Reading an antibody interface on a DUF4265 domain-containing protein

The target is a DUF4265 domain-containing protein from Burkholderiaceae, and the binder is an antibody Fv, made of a heavy chain (HC) and a light chain (LC). Every structure and every outcome below is computed, resting on how a model judges the interface; nothing has been measured. Residues are numbered sequentially along each chain as shown.

Target sequence: MSYEYSIRLDSGKHSADNVMSELRRGPIIVYEKDNCIALKDPKSLNTWAYDLRVFKVGENELLLEITNATNDLYESIRSALPSGYSITEVEDEDELSLAQIFRLI

Starting design: VH: QVQLQQSGAELARPGASVKLSCKASGYTFTDYIIQWLKQRPGQGLEWIGAIYPASGETKFTQKFKDKATLTADKSSTTAYMQLSSLASEDSAVYYCARTNPYIDDFDYWGQGTTLTVSS VL: QAVVTQESALTTSPGETVTLTCRSSTGAVKGYHLVNWVQEKPDHLFTGLIGGTTDRIPGVPARFSGSLIGDKAALIITGAQTEDEAIYFCALYTKGLWVFGGGTKLTVL

This is the structural model for those sequences.
């Protein structure tokens, strides 16, 4: 099982393409294509192919799937995101912070 | 040429077990997920579970977690599904398919294995 | 677990545009469902068409496209051909699991 989060960027300000471009400059990439970046922390004990994925699923929407959370993965995502976004868990209405979904708080 | 070659039709009695195979060729076996699906006559596809051959890690629906066991043999590039405690509702065509573990496209499929469970 | 619903059958003609839909019992289909569309031709010949909701799998003819229309995912065949007569399945990804629809039988006459 994995945890899935929808990240919605404020309309008219930032695009999912911009976030994907920032992620491509980051570390710890095990896969990249236009619509998908997969990350794996080399210190991870997770045995799946990736620790997390980011999908472009709309012009202002990303899917973040977390199989394993690490502080380095948190910083990679945090650095790629602009100000002005919201996060909800899939099938849940409650907004969450980035730190909450990486279990830092 | 990517190919998933599945084992031949199986006949089994209720309560028995069966082991179905999916032989992969034409690509690096450990780079892709093997997905398993069930299709009963006149019905759609039902996802059973998946295996990552590089590590042997598996995922299942709750319905199949106690019915199916997935394994992979890297040396023969073959994935296996064992079905236990067979019942009439297990009669179906079973498919393997592969997905790229990062984007999850079901691009290549096996030809299916027909399982018939009869008393 | 979600139930994914598709039209059971549709009929079209060569050259026409046909739209197949894919609905979820749990709510609107979104981009994060990473919708896949798969074609089954006679004798269990399965071929992937669309992944990631909108992305054509390499090698698939350009007449096939995936989109979201209202609350549903859609497979659009622009200029249907006789060889497109097949059964089409959609699949939705949620919480690390896949749910397939019942399939749409497309007849091209």
């Amino acid at each position: 099982m994995s945890y899935e989060y929808s990240i919605r960027l404020d309309s008219g300000k930032h695009s999912a393409d911009n976030v994907m471009s920032e992620l491509r400059r980051g570390p710890i990439i095990v896969y990249e294509k236009d619509n998908c970046i997969a990350l794996k922390d080399p210190k991870s004990l997770n045995t799946w192919a990736y620790d997390l994925r980011v999908f472009k699923v709309g012009e202002n929407e990303l899917l973040l799937e977390i199989t394993n959370a690490t502080n380095d993965l948190y910083e990679s995502i945090r650095s790629a995101l602009p100000s002005g976004y919201s996060i909800t868990e899939v099938e849940d209405e409650d907004e969450l912070s980035l730190a909450q979904i990486f279990r830092l708080i | 040429q990517v190919q998933l070659q599945q084992s031949g039709a199986e006949l089994a009695r209720p309560g028995a077990s069966v082991k179905l195979s999916c032989k992969a060729s034409g690509y690096t076996f450990t780079d892709y997920i093997i997905q398993w699906l069930k299709q009963r006559p006149g019905q759609g596809l039902e996802w059973i579970g998946a295996i990552y051959p590089a590590s042997g890690e598996t995922k299942f629906t709750q319905k199949f977690k106690d019915k199916a066991t997935l394994t992979a043999d890297k040396s023969s590039t073959t994935a296996y599904m064992q079905l236990s405690s067979l019942a009439s509702e297990d009669s179906a065509v079973y498919y393997c398919a592969r997905t790229n573990p990062y984007i999850d496209d079901f691009d290549y499929w096996g030809q299916g294995t027909t399982l018939t469970v009869s008393s | 677990q979600a139930v994914v619903t598709q039209e059971s059958a549709l009929t079209t003609s060569p050259g026409e545009t046909v739209t197949l839909t894919c609905r979820s019992s749990t709510g609107a289909v979104k981009g994060y469902h990473l919708v896949n569309w798969v074609q089954e031709k006679p004798d269990h010949l399965f071929t992937g068409l669309i992944g990631g909701t909108t992305d054509r799998i390499p090698g698939v003819p350009a007449r096939f496209s995936g989109s979201l229309i209202g609350d549903k995912a859609a497979l659009i065949i622009t200029g249907a051909q006789t060889e497109d007569e097949a059964i089409y399945f959609c699949a939705l990804y949620t919480k690390g699991l896949w749910v397939f629809g019942g399939g749409t039988k497309l007849t091209v006459l």

In the starting pose, HC lies over the target's T47-W48-A49 loop. I33, Y52, E57 and K59 contact W48, and the side chains of S55 and E57 hydrogen-bond around T47 and W48. Further along HC, P101 meets A49, Y102 spreads over V30, Y31, A38, A49 and Y50, I103 reaches Y31 and C36, and D104 forms a salt bridge with the target's R53. LC covers the other side: Y32 and L34 sit on the greasy surface of F55 and L63, Y93 hydrogen-bonds to E65, and K95 pairs with E91. This design is the first parent. Each mutant is compared with the current parent, and replaces it only if it is predicted to bind better.

Is the mutant with HC E57Y, HC P101L and LC T94Y going to bind the target worse? No, about equally, by prediction, so the parent stays. E57 hydrogen-bonds to T47 and to the backbone of W48; Y57 loses both bonds but still lies against T47 and W48. L101 keeps the contact with A49, and Y94, like T94, only grazes E4. The broad aromatic ring at 57 may make up for the lost polar contacts.

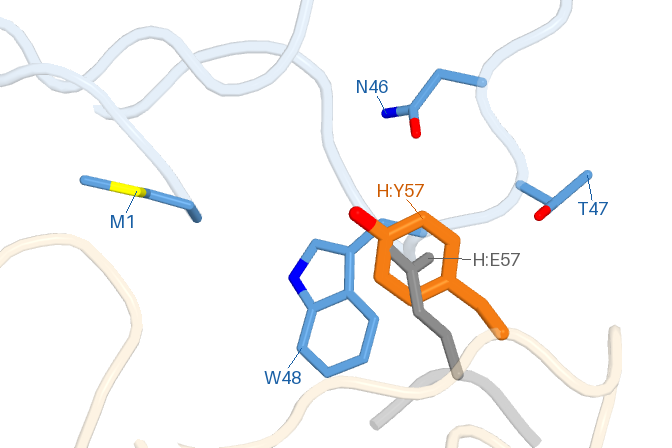
HC E57Y beside the target's M1, N46, T47 and W48, with the old side chain in gray, the new one in orange and the target's residues in blue. Only one of the repeated predictions is pictured each time, with dashes for its possible hydrogen bonds; only those that persist from model to model count as bonds in the text.

Assuming a mutant with HC I33S, HC N100D, HC Y102F and LC K30T were built, would it beat the parent? Probably not; it is predicted to fall far short, and the parent stays. I33 rests on W48, while S33 scarcely reaches it. D100 loses a slight contact with Y31, and T30 removes a positive charge that sat near the target's R8. F102 keeps all of Y102's contacts. Serine is small and polar, so poorer cover of W48 is a plausible cause, though four substitutions came together.

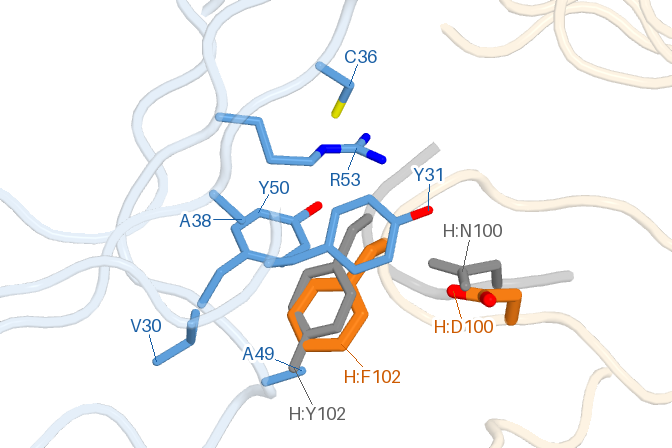
HC Y102F and HC N100D near the target's V30, Y31, C36, A38, A49, Y50 and R53.

Were the binder to carry HC I33S, HC N100P and HC Y102F, how would it fare relative to the parent? Likely far worse, so the parent stays. The model no longer settles on a reliable way for this mutant to sit on the target, so there are no new contacts to read. What is at stake is I33's contact with W48, N100's light touch on Y31 and Y102's broad contact. The result can't be assigned to any one of the three.

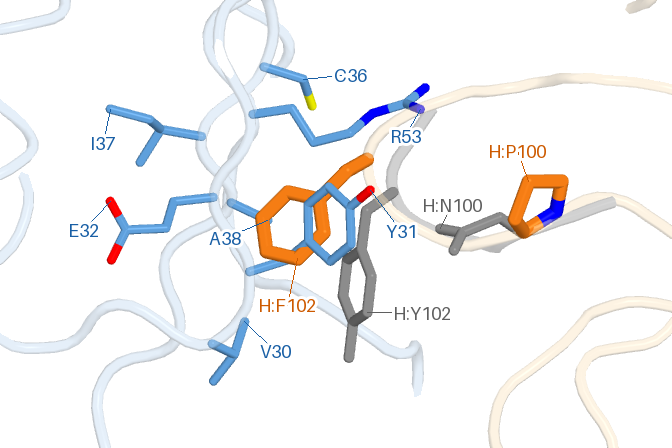
HC Y102F and HC N100P, laid onto the earlier design's pose, near the target's V30, Y31, E32, C36, I37, A38 and R53.

Is the mutant with HC A54P, HC Y102F and HC D105E going to bind the target worse? No, better, by prediction, and it becomes the new parent. F102 covers the same five residues as Y102 but gives up the backbone hydrogen bond to R53. Positions 54 and 105 have no steady contact before or after. Elsewhere, LC T26 gains a hydrogen bond to E91. These contacts don't clearly explain the gain, and the three substitutions can't be separated.

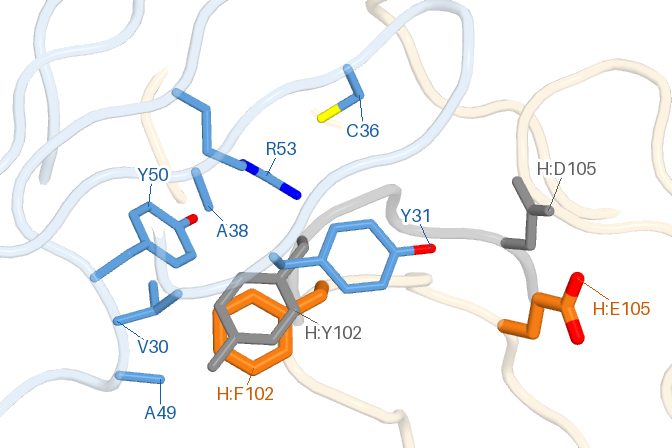
HC Y102F and HC D105E near the target's V30, Y31, C36, A38, A49, Y50 and R53.

Assuming a mutant with HC S55T, LC Y32Q, LC Y93Q and LC K95S were built, would it beat the parent? Probably not; the model puts it far behind, and the parent stays. T55 keeps S55's contacts with T47. On LC, Q32 holds L63 but leaves F55 and V57, Q93 loses the hydrogen bonds to Y50 and E65, and S95 loses the salt bridge with E91. The LC D55 salt bridge with K33 goes too. Replacing two aromatic rings and a positive charge with smaller or uncharged groups probably weakens this side.

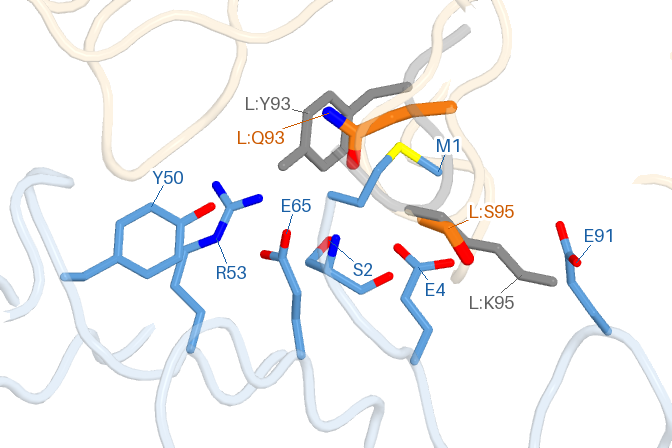
LC K95S and LC Y93Q near the target's M1, S2, E4, Y50, R53, E65 and E91.

Were the binder to carry HC E57L, HC D104Y, LC T26R and LC G96H, how would it fare relative to the parent? Likely far worse; the parent stays. L57 still touches W48 but has no hydrogen bonds. Y104 gains one to Y50 at the cost of D104's salt bridge with R53. R26 forms a salt bridge with E91, and H96 swaps a backbone hydrogen bond to S2 for one to E4. The whole pose shifts, and LC Y32 leaves F55 and V57. Losing the negative charge opposite R53 may contribute, but nothing here isolates it.

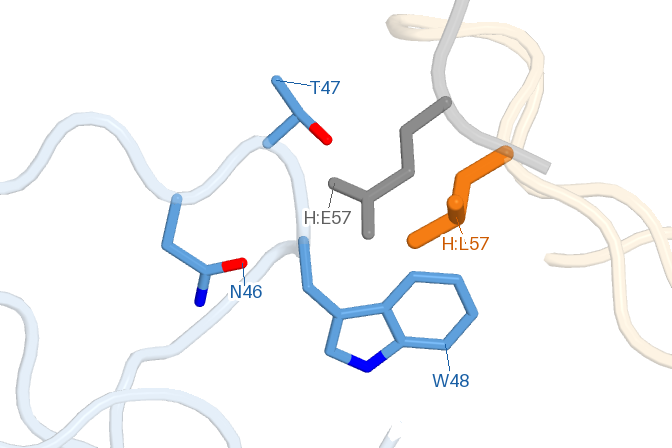
HC E57L beside the target's N46, T47 and W48.

Is the mutant with HC Y52F, HC E57Q, HC P101L and LC K95Y going to bind the target worse? Yes, worse, by prediction, and the parent stays. The HC contacts hold up: F52 still covers W48 and A49, Q57 still hydrogen-bonds around T47 and W48, and L101 still meets A49. K95 changes most: Y95 rests against E91 but loses the salt bridge there and the contacts with S2 and E4. Tyrosine has no positive charge to offer E91, which is the likeliest reason.

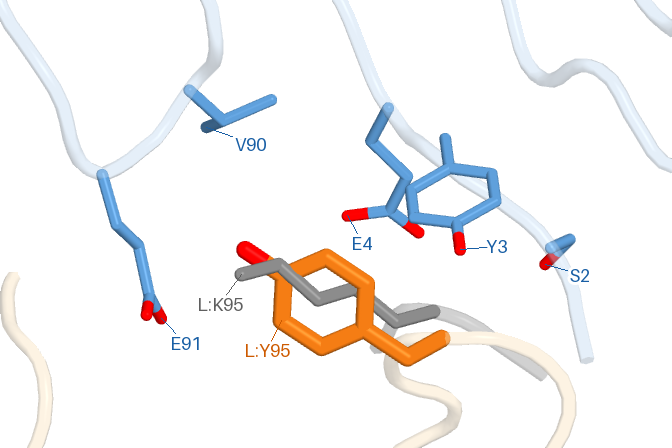
LC K95Y near the target's S2, Y3, E4, V90 and E91.

Assuming a mutant with HC S55D, LC Y32F, LC L34R and LC G96S were built, would it beat the parent? Probably not; it is expected to fall far short, so the parent stays. D55 still hydrogen-bonds to T47. F32 keeps L63 but trades F55 and V57 for V90 and E91. R34 gains a salt bridge with E4, yet brings its positive charge near that of R53. S96 loses the backbone hydrogen bond to S2. The pose shifts and HC E57 comes away from T47 and W48. Repulsion between R34 and R53 is one possible reason among several.

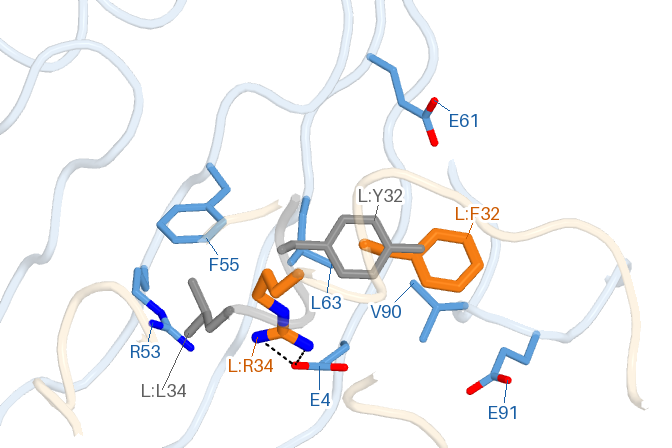
LC Y32F and LC L34R near the target's E4, R53, F55, E61, L63, V90 and E91.

Were the binder to carry HC I33L, HC P54A, HC F102Y and HC E105D, how would it fare relative to the parent? Likely on par, so the parent stays. L33 rests on W48 just as I33 does. Y102 recovers the backbone hydrogen bond to R53 and loses A38, while positions 54 and 105 still have no steady contact. Leucine and isoleucine are similar in size and greasiness, which fits the even result.

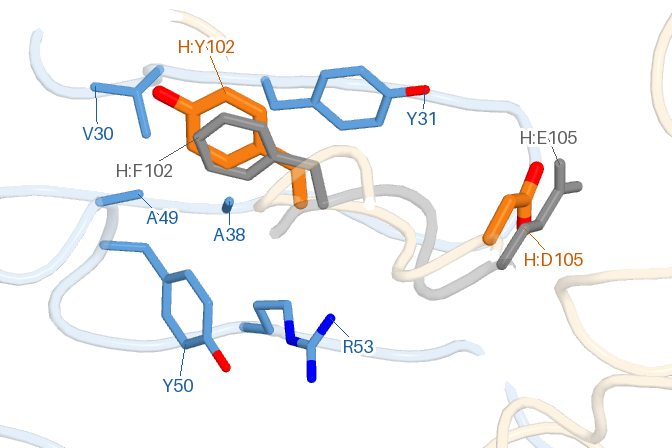
HC F102Y and HC E105D near the target's V30, Y31, A38, A49, Y50 and R53.

Is the mutant with HC Y52H, HC S55T, HC D104Y and LC L34M going to bind the target worse? Yes, far worse, by prediction; the parent stays. The model finds no dependable placement, so the new contacts can't be read. The parent residues involved are Y52 on W48 and A49, S55 at T47, D104 paired with R53, and L34 on F55. Which loss matters most is unknown.

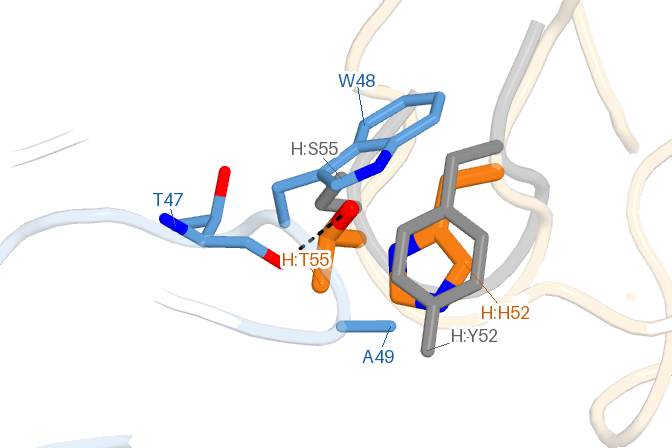
HC Y52H and HC S55T near the target's T47, W48 and A49.

Assuming a mutant with HC I33L, LC G31V and LC T94S were built, would it beat the parent? Probably not; the prediction has them even, and the parent stays. L33 keeps the contact with W48, V31 adds one with V57, and S94 grazes E4 as T94 does. Small changes that preserve the existing contacts fit a level result.

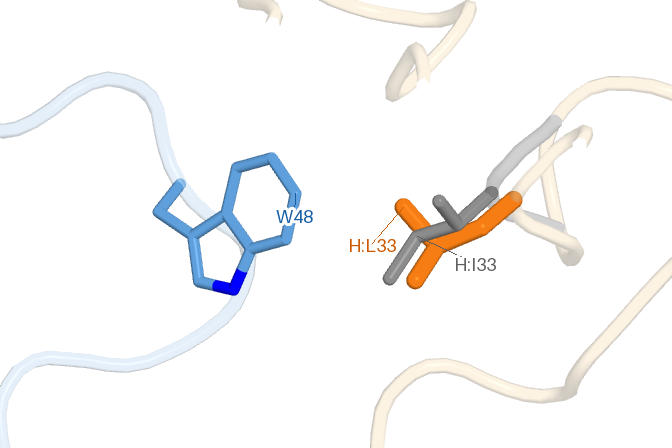
HC I33L beside the target's W48.

Were the binder to carry HC I33S, HC N100D and LC K30T, how would it fare relative to the parent? Likely far worse; the parent stays. S33 hardly reaches W48, while positions 100 and 30 have no steady contact before or after. On LC, Y32 leaves F55 and Y93 loses its hydrogen bond to Y50. The small, polar serine again seems the likeliest weak point, though it isn't tested alone.

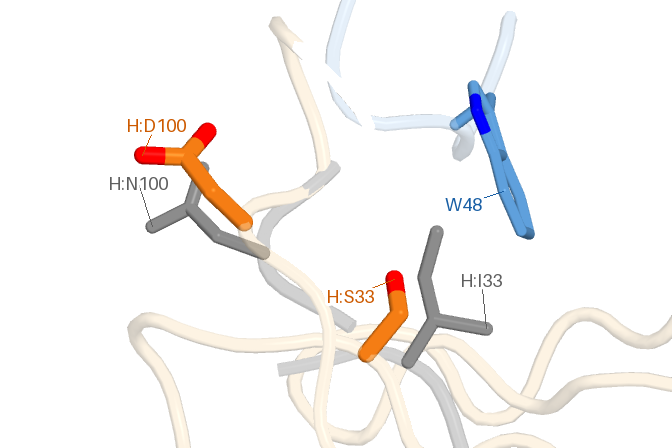
HC I33S and HC N100D near the target's W48.

Is the mutant with HC I33L, HC T99S, LC G31V and LC T94S going to bind the target worse? No, better, by prediction, and it becomes the new parent. L33 holds W48, V31 brushes K56 and V57, and S94 stays at the edge of E4. The mutant with the same substitutions except T99S came out even against the same parent, so T99S appears to make the difference. Yet neither T99 nor S99 has a steady target contact, so the contacts don't say how.

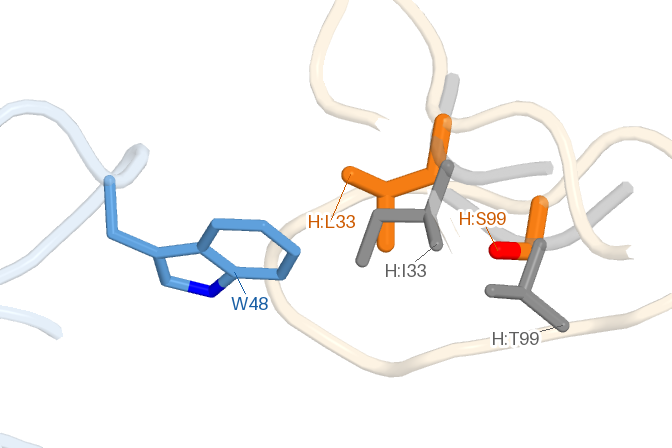
HC I33L and HC T99S near the target's W48.

Assuming a mutant with LC V35A, LC T54S and LC W98F were built, would it beat the parent? Most likely, yes; it is predicted to bind better and becomes the new parent. None of the three positions has a steady target contact, before or after, so the interface doesn't explain the gain. Any effect would have to be indirect.

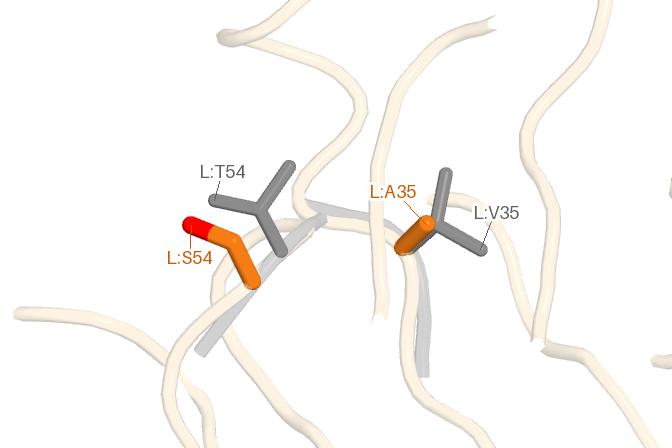
LC V35A and LC T54S, with no target residue close enough to be drawn.

Were the binder to carry HC D104Y, LC T26Y and LC Y32L, how would it fare relative to the parent? Likely far worse, so the parent stays. Y104 hydrogen-bonds to W48 and Y50 but gives up the salt bridge with R53. Y26 loses T26's hydrogen bond to E91. L32 still covers F55 and L63, and adds E4 and E65. The missing charge opposite R53 is a reasonable suspect, but the substitutions came together.

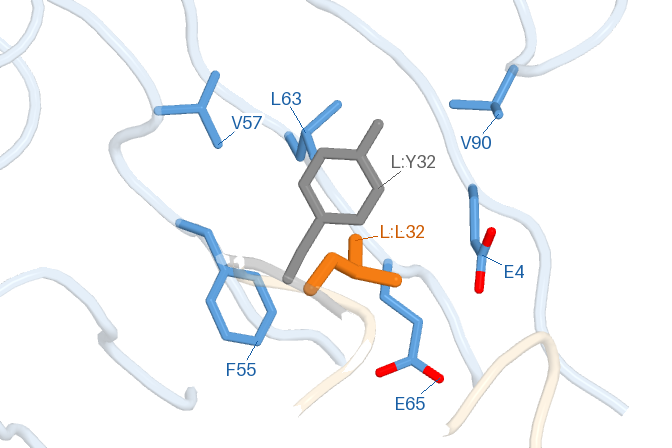
LC Y32L near the target's E4, F55, V57, L63, E65 and V90.

Is the mutant with HC E105W, LC T26Y, LC Y32M and LC S94H going to bind the target worse? Yes, far worse, by prediction; the parent stays. W105 touches K33 as lightly as E105 does, and H94 only skims E4 and E91. Y26 loses the hydrogen bond to E91, and M32 keeps F55 and L63 but not V57. These modest contact changes don't fully account for so large a drop.

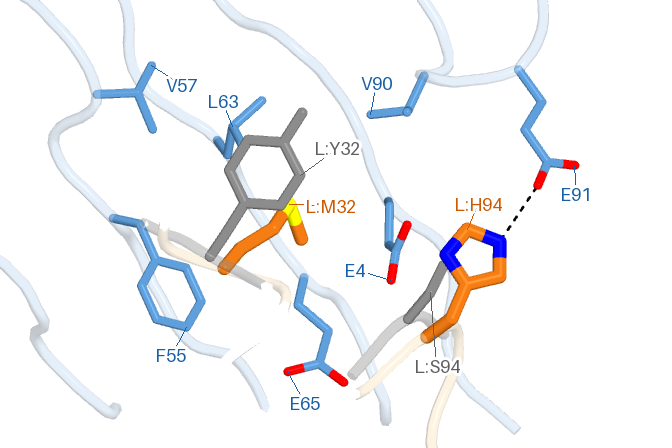
LC Y32M and LC S94H near the target's E4, F55, V57, L63, E65, V90 and E91.

Assuming a mutant with HC E57K, LC Y32D and LC Y93N were built, would it beat the parent? Probably not; it is predicted to fall short, and the parent stays. K57 still lies on T47 and W48 but loses E57's hydrogen bonds. D32 touches the same three residues as Y32, yet sets a negative charge near E4. N93 loses the hydrogen bonds to R53 and E65. Repulsion at E4 and the smaller side chain at 93 could both contribute.

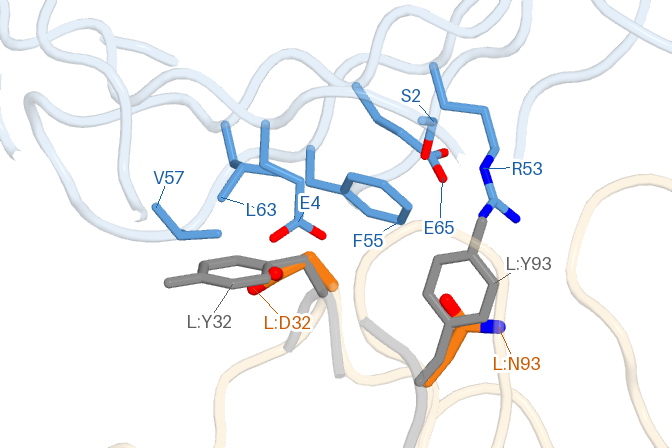
LC Y32D and LC Y93N near the target's S2, E4, R53, F55, V57, L63 and E65.

The overall best is therefore the parent that carries LC V35A, T54S and W98F on top of the earlier gains, and it is predicted to bind far better than the starting design.

Final design: VH: QVQLQQSGAELARPGASVKLSCKASGYTFTDYLIQWLKQRPGQGLEWIGAIYPPSGETKFTQKFKDKATLTADKSSTTAYMQLSSLASEDSAVYYCARSNPFIDEFDYWGQGTTLTVSS VL: QAVVTQESALTTSPGETVTLTCRSSTGAVKVYHLANWVQEKPDHLFTGLIGGTSDRIPGVPARFSGSLIGDKAALIITGAQTEDEAIYFCALYSKGLFVFGGGTKLTVL

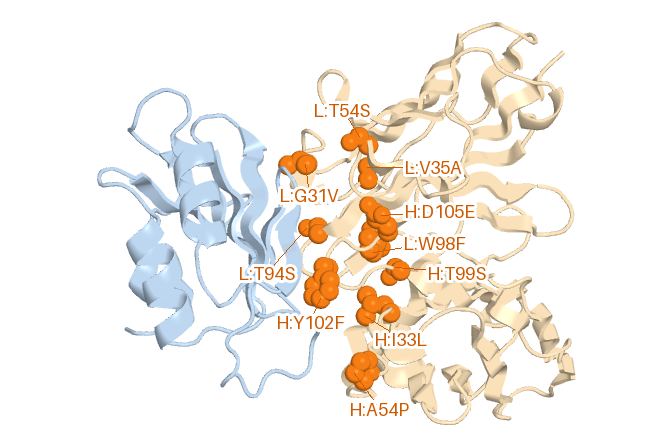
The whole final complex, with the target in pale blue, the binder in pale orange and the side chains that differ from the start as orange spheres.

What does this target want from a binder? The predictions favor a greasy side chain at HC 33 to cover W48: leucine does as well as isoleucine, while every mutant with serine falls far behind, always alongside a change at N100. They favor an aromatic ring at HC 102, where both tyrosine and phenylalanine serve, and a negative charge at HC 104 facing R53, since all three mutants with D104Y do far worse, though never with that substitution alone. HC 57 is more forgiving, as tyrosine there appears in an even mutant.

On LC, the safer choices are tyrosine at 32 over F55, V57 and L63, leucine at 34 on F55, tyrosine at 93 by R53 and E65, and lysine at 95 for E4 and E91. Every mutant that changes any of these is predicted to be worse, but always in company, so the weight of each remains uncertain. It seems wise to avoid placing positive charge near R53 or negative charge near E4. Finally, some predicted gains come with substitutions that never touch the target, so positions behind the interface deserve testing too, even where the contacts can't say why.